A phenylalanine on a β-strand stood out in the site examined here, offering a broad, oily ring on a surface that also included acidic helical residues. The target was a bacterial YgiT-type zinc finger domain-containing protein, possibly just one domain of it, and the binder was a nanobody.

Target sequence: MKCHNCGGSFEQITTDLPFKTGPHSIIIIKELPVLQCGNCSEFLLEDAVMEKVDAIIAGTGKTVEVEILRYAA

Starting nanobody: QVQLVESGGGMVQPGGSLRLSCAASGFTFSDFRMSWVRRAPGKGPEWVSTINRSGDSTSYADSVKGRFTISRDNAKNTLYLQMNSLKPEDTALYYCTARHLERRGGIIDYYNYWGQGTQVTVSS

Here is the predicted structure of the unmutated complex.
Amino acid sequence: MKCHNCGGSFEQITTDLPFKTGPHSIIIIKELPVLQCGNCSEFLLEDAVMEKVDAIIAGTGKTVEVEILRYAA
Amino acid sequence: QVQLVESGGGMVQPGGSLRLSCAASGFTFSDFRMSWVRRAPGKGPEWVSTINRSGDSTSYADSVKGRFTISRDNAKNTLYLQMNSLKPEDTALYYCTARHLERRGGIIDYYNYWGQGTQVTVSS
Repeated sequence: MKCHNCGGSFEQITTDLPFKTGPHSIIIIKELPVLQCGNCSEFLLEDAVMEKVDAIIAGTGKTVEVEILRYAA
Repeated sequence: QVQLVESGGGMVQPGGSLRLSCAASGFTFSDFRMSWVRRAPGKGPEWVSTINRSGDSTSYADSVKGRFTISRDNAKNTLYLQMNSLKPEDTALYYCTARHLERRGGIIDYYNYWGQGTQVTVSS
């Protein structure tokens, strides 16, 4: 798969990514499956992964300021 | 100024139909996944239906399958919910929601917008 930013190749990896969900809220999702460009630092999340991220974030409380969650938990 | 404005709610008898609309402004509507969520009296939020960015993939809660149809018109920045065979259990405040991820360097901004809701009341 070709990187839209630099033309390099994407590779499938797992990594931890911080999601800013509001001005005072960050949710770190561990072991997130992403496509990472081998030439630049761009990440791409496939639609199925985005759906699971939506569900993970929806399961957190409204008052959470920082939380660390596992993608496969 | 992000806005999601729901309309089309009202009072209807059991077995009736309603069509909800959600007019969107202040963001690129076609980039967002859209959902309907409802809140019945004395209950927490209940997911109803979701439609992907292009409108070619939809999903529904079991309680509404076969009765409700979600759709969107990206040219009009509008989300719809066709509700048929309405039951008293469908009485709720219905919200339009929009979700999008935006990459900003090493962090991902997660957008989650909500409308103010439109009331649907099903009673005889």

All structures and binding effects were computed, and only experiments could confirm them. Numbering runs sequentially along each chain, not by an antibody scheme. Each candidate edited the binding loops (CDR1 to CDR3) of the incumbent, the best design so far.

## Candidate 1

R103N+G106M+I108Y changed CDR3, whose original contacts were unknown because the starting nanobody could not be placed reliably on the target. The calculation disfavored the candidate. Its placement was also uncertain, leaving the lost charge and the added bulk as equally possible causes.

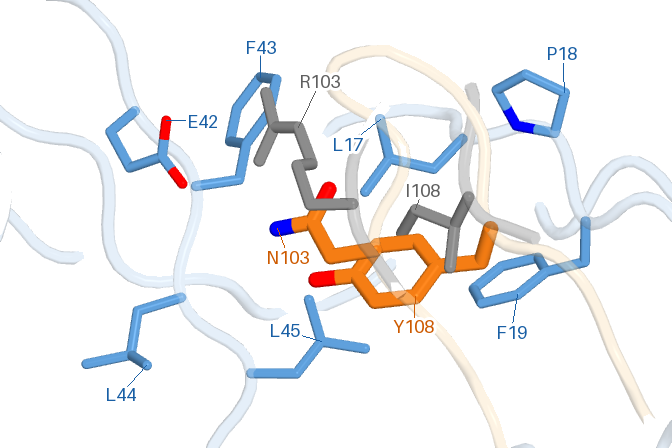
I108Y and R103N near target L17, F19 and F43, with old side chains gray, new ones orange and target residues blue. These views use one predicted model apiece and draw its polar contacts as dashes; the text follows the consensus of the predictions, so the two can differ.

## Candidate 2

R99K+R103G+Y110N replaced two arginines and a tyrosine in CDR3, none with an established partner. Predicted affinity decreased. No dependable structure emerged to explain why, although glycine can loosen a loop and asparagine offers much less packing surface than tyrosine.

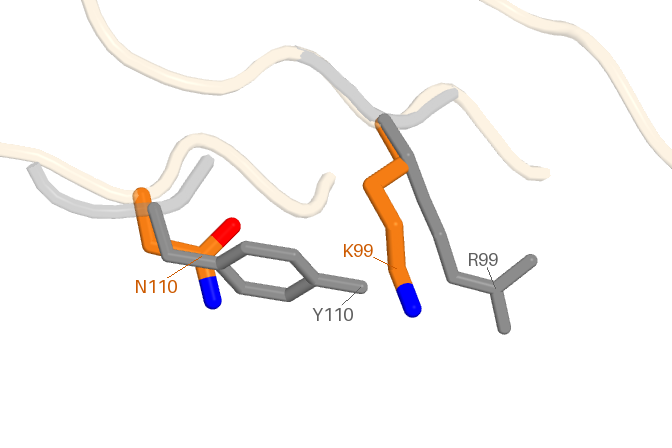
Y110N and R99K, with the old binder laid onto the new pose and no target residue close enough to draw.

## Candidate 3

L101F+Y110G added an aromatic ring at one CDR3 position and removed one at another, both with unknown contacts. This candidate underperformed the incumbent in silico. Its pose remained unresolved, but if losing the tyrosine was costly, the new phenylalanine evidently did not make up for it.

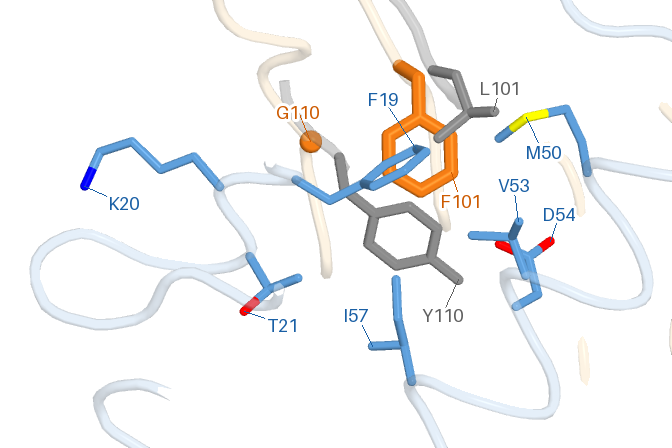
L101F and Y110G beside target F19, M50, D54 and I57.

## Candidate 4

R103I exchanged a long, positive CDR3 side chain of uncertain role for a branched hydrocarbon. The predicted effect was negative. No contacts could be assigned, but this lone edit suggested that simply making position 103 hydrophobic was not enough to help the starting design.

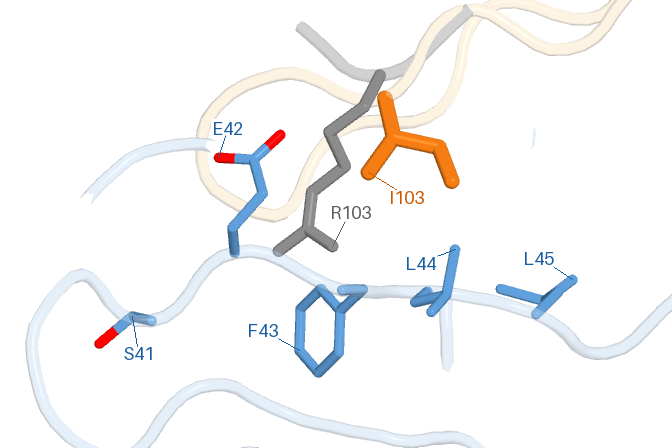
R103I near target E42, F43 and L45.

## Candidate 5

R99Y+I107Q put a ring in place of a charge and an amide in place of a hydrocarbon, at CDR3 positions with no known partners. By the model, the result was less likely to bind. Without a trustworthy pose, neither edit could be singled out.

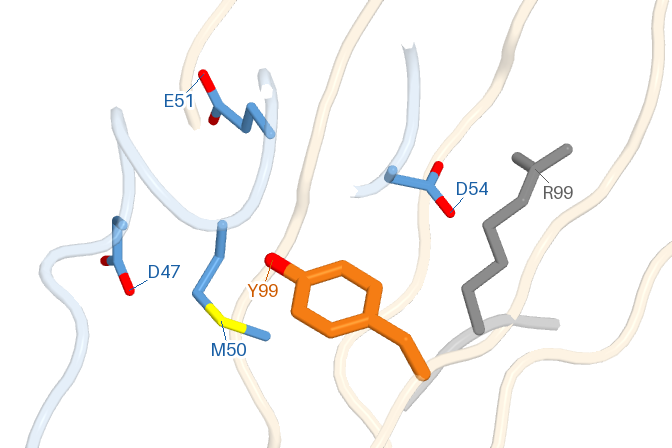
R99Y beside target D47, M50, E51 and D54.

## Candidate 6

R103E+I107D+Y110H made CDR3 more acidic and shrank an aromatic ring; what the old residues touched was unclear. Predicted affinity fell. The geometry stayed uncertain, so repulsion from this acid-rich target was only one possible explanation.

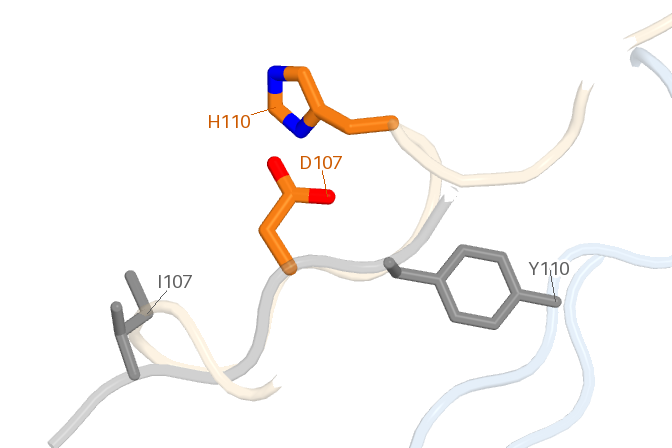
Y110H and I107D, with the old binder superimposed on the new pose and no target residue within drawing range.

## Candidate 7

G106R+I107E placed opposite charges side by side in CDR3, replacing nonpolar residues whose contacts were undefined. The pair was disfavored by the calculation. No reliable interface accounted for this, though replacing glycine restricts a backbone and charged groups are costly to bury.

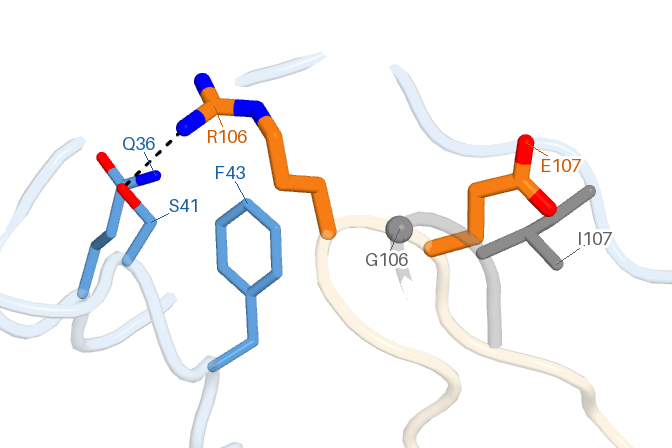
I107E and G106R near target Q36, S41 and F43, with the old binder laid onto the new pose.

## Candidate 8

R103T+I108W shortened one CDR3 side chain and greatly enlarged another, again without known starting contacts. In silico, it underperformed the incumbent, and its pose was unsettled. As in candidate 1, a large ring at 108 came with the loss of R103, so the two effects could not be separated.

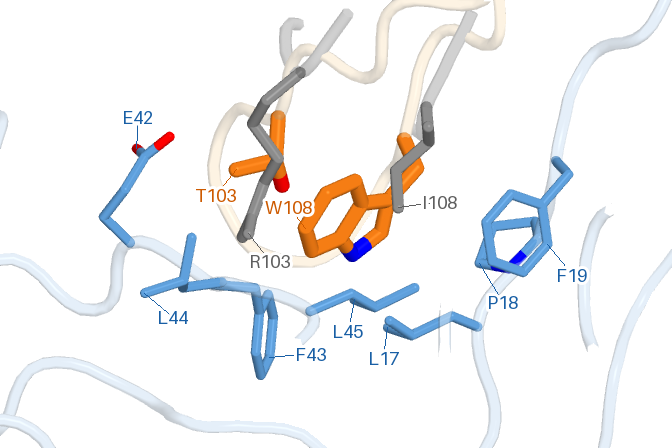
I108W and R103T near target L17, P18, F19 and F43.

## Candidate 9

R33Y+R53S+L101F removed arginines from CDR1 and CDR2 and enlarged a CDR3 leucine, all with undetermined partners. Predicted affinity was essentially unchanged, and the incumbent stayed. The complex was still too uncertain to show whether the edits were each neutral or offset one another.

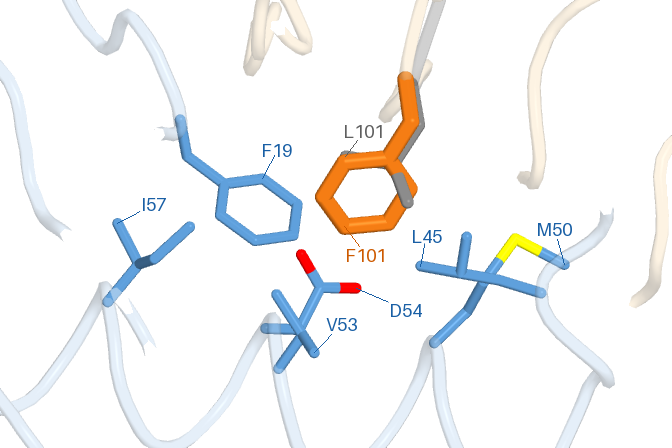
L101F among target F19, L45 and M50.

## Candidate 10

R33S+I107S+Y110N put small polar side chains into CDR1 and CDR3, replacing larger ones with unassigned contacts. The model made this candidate less likely to bind. Lost packing surface was a reasonable guess, but there was no credible pose to check it against.

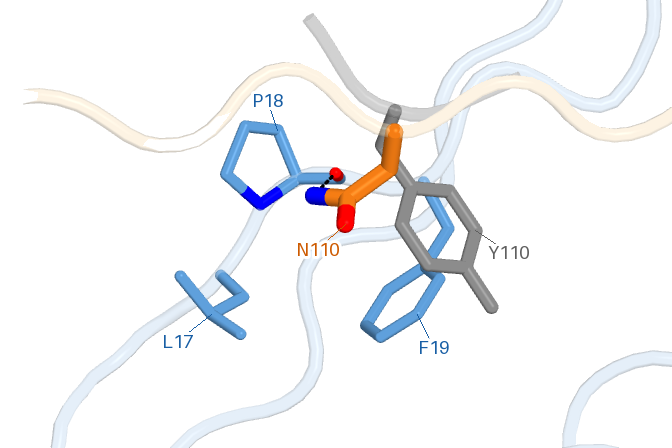
Y110N near target L17, P18 and F19, with the old binder overlaid on the new pose.

## Candidate 11

R33K+R103F+I107D kept a positive charge in CDR1 while adding a ring and an acid to CDR3, at positions whose contacts were unknown. The predicted effect was negative, and the placement remained unreliable. Every candidate that made I107 polar or charged had lost ground, hinting at a hydrophobic role, although each also carried other edits.

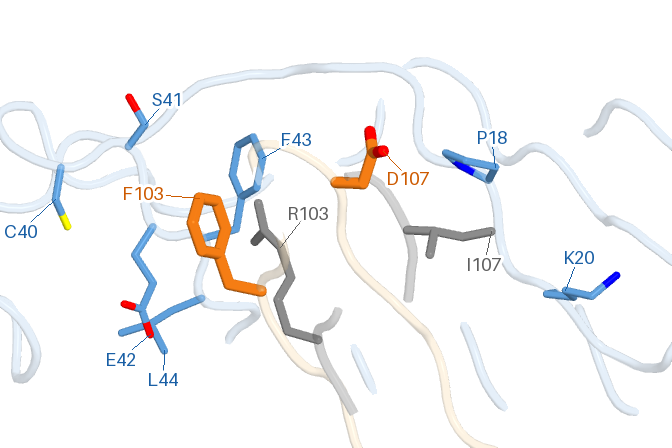
R103F and I107D near target P18, K20 and F43.

## Candidate 12

S57Y replaced a small CDR2 serine, which had no established partner, with a large aromatic side chain that kept a hydroxyl. Predicted affinity increased greatly, and this candidate became the incumbent.

The nanobody now adopted a well-defined pose. Its Y57 lay against the target's helical D47 and A48 and formed a hydrogen bond to target E51. Tyrosine probably suited this spot because its ring could cover the surface around a small alanine while its hydroxyl could reach much farther than serine's.

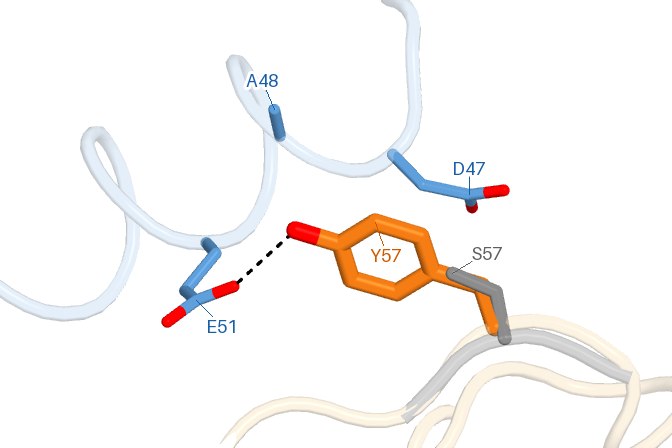
S57Y beside target D47, A48 and E51, with the old binder laid onto the new pose.

## Candidate 13

R103F+G106Y added two rings to CDR3. In the incumbent, R103 rested against target F43, while G106 only grazed target P18. The calculation favored the pair, and both edits were carried forward with S57Y.

Binder F103 kept the contact with target F43 and also reached L45. Binder Y106 brushed target L17 and P18, and the neighboring I107 now settled against that proline. Phenylalanine plausibly matched the hydrophobic patch better than arginine, while replacing glycine may have steadied the loop, but neither edit was tested alone. R103F had also appeared in candidate 11, with different companions and without Y57, so a losing combination had not ruled out its parts.

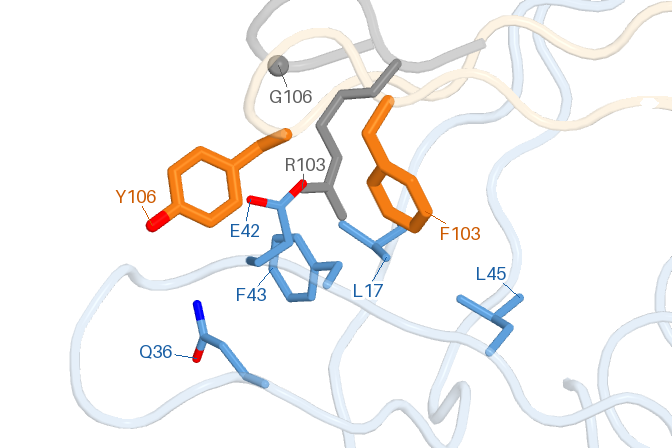
R103F and G106Y near target L17, F43 and L45.

## Candidate 14

R33T+S54D+L101I altered all three loops. In CDR1, R33 had contacted target M50 and formed a salt bridge with target D54. In CDR2, S54 had no persistent partner, and in CDR3, L101 had pressed against target F19 and M50. The candidate outperformed the incumbent in silico and replaced it.

Neither T33 nor the binder's new D54 made lasting contact with the target, and I101 retained only M50. Elsewhere, binder R99 gained packing against target M50 and a salt bridge with target D54, while binder Y57 renewed its contact with target A48. Shortening residue 33 may have let R99 take over its role in a better geometry. The edited residues' own contacts did not explain the gain, and no single edit could be credited.

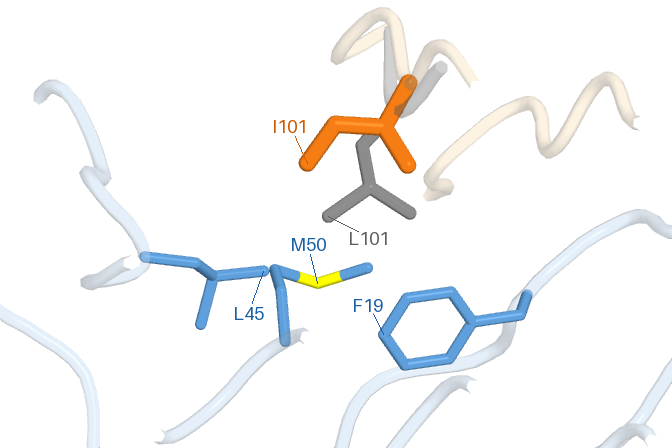
L101I beside target F19, L45 and M50.

## Candidate 15

R99H+F103W+Y110V changed three CDR3 residues. R99 had touched target M50 and paired with target D54, and F103 had covered target F43 and L45. Y110 had nestled against target F19, T21, M50, D54 and I57, with a hydrogen bond to that aspartate and a backbone-to-backbone hydrogen bond with target K20. The calculation strongly disfavored the candidate, so the incumbent stayed.

A reliable pose was no longer obtained. Histidine, shorter and mostly neutral, probably could not maintain the salt bridge, tryptophan may have crowded its patch, and valine lacked tyrosine's reach. Any of these could have contributed.

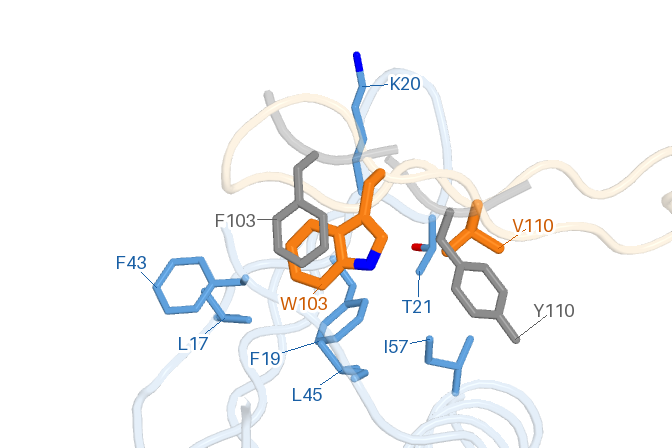
Y110V and F103W near target F19, T21, F43 and L45.

## Candidate 16

Y110I substituted a branched hydrocarbon for the CDR3 tyrosine that had spanned the target's strand residues F19 to T21 and helical M50, D54 and I57. Predicted affinity decreased sharply, and the edit was not kept.

The nanobody again lost its well-defined placement, this time through a single change. Isoleucine could in principle make the same backbone hydrogen bond, so the loss likely reflected the missing ring, the missing bond to target D54, or both.

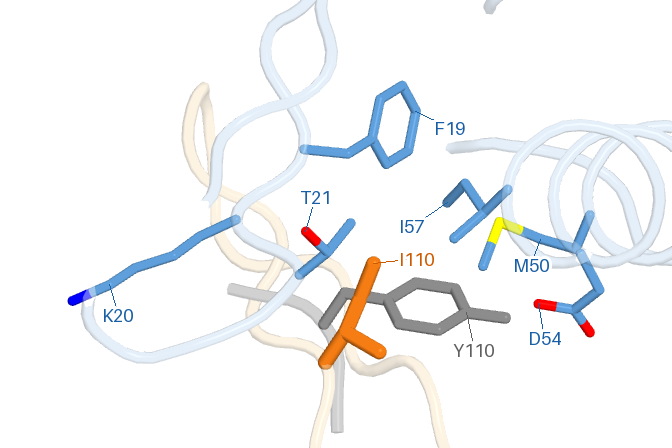
Y110I among target F19, T21, M50, D54 and I57.

## The resulting design

Candidate 14 was the overall best, carrying R33T+S54D+S57Y+L101I+R103F+G106Y. By the model, it was far more likely to bind than the starting nanobody.

Final sequence: QVQLVESGGGMVQPGGSLRLSCAASGFTFSDFTMSWVRRAPGKGPEWVSTINRDGDYTSYADSVKGRFTISRDNAKNTLYLQMNSLKPEDTALYYCTARHIEFRGYIIDYYNYWGQGTQVTVSS

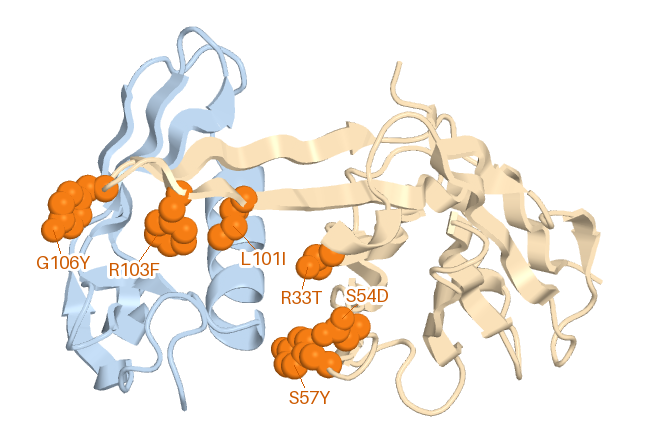
The whole final complex, with the target pale blue, the binder pale orange and side chains that differ from the start shown as orange spheres.

The predictions favored tyrosine at binder positions 57 and 110, each supported by a single-edit comparison and each combining ring packing with a hydrogen bond to a target acid. Around Y57, binder N52 hydrogen-bonded to target D47, while binder S59 and framework W47 engaged target E51. Binder R99 supplied a long, positive partner for target D54 and joined the aliphatic I101 against target M50.

Along the target's strands, the favored design used hydrophobic packing and backbone pairing. Binder I108 lay against target L17 and F19 and formed backbone hydrogen bonds with P18 and K20, while binder I107 covered target P18. The binder's aromatic F103 and Y106 both met target F43 in the final complex, with F103 also reaching L45.

The predictions argued most clearly against a small serine at binder position 57 and a branched aliphatic residue at 110. More tentatively, because those edits came in combinations, they argued against polar or acidic residues at 107, large rings at 108, and replacing the arginine at 99.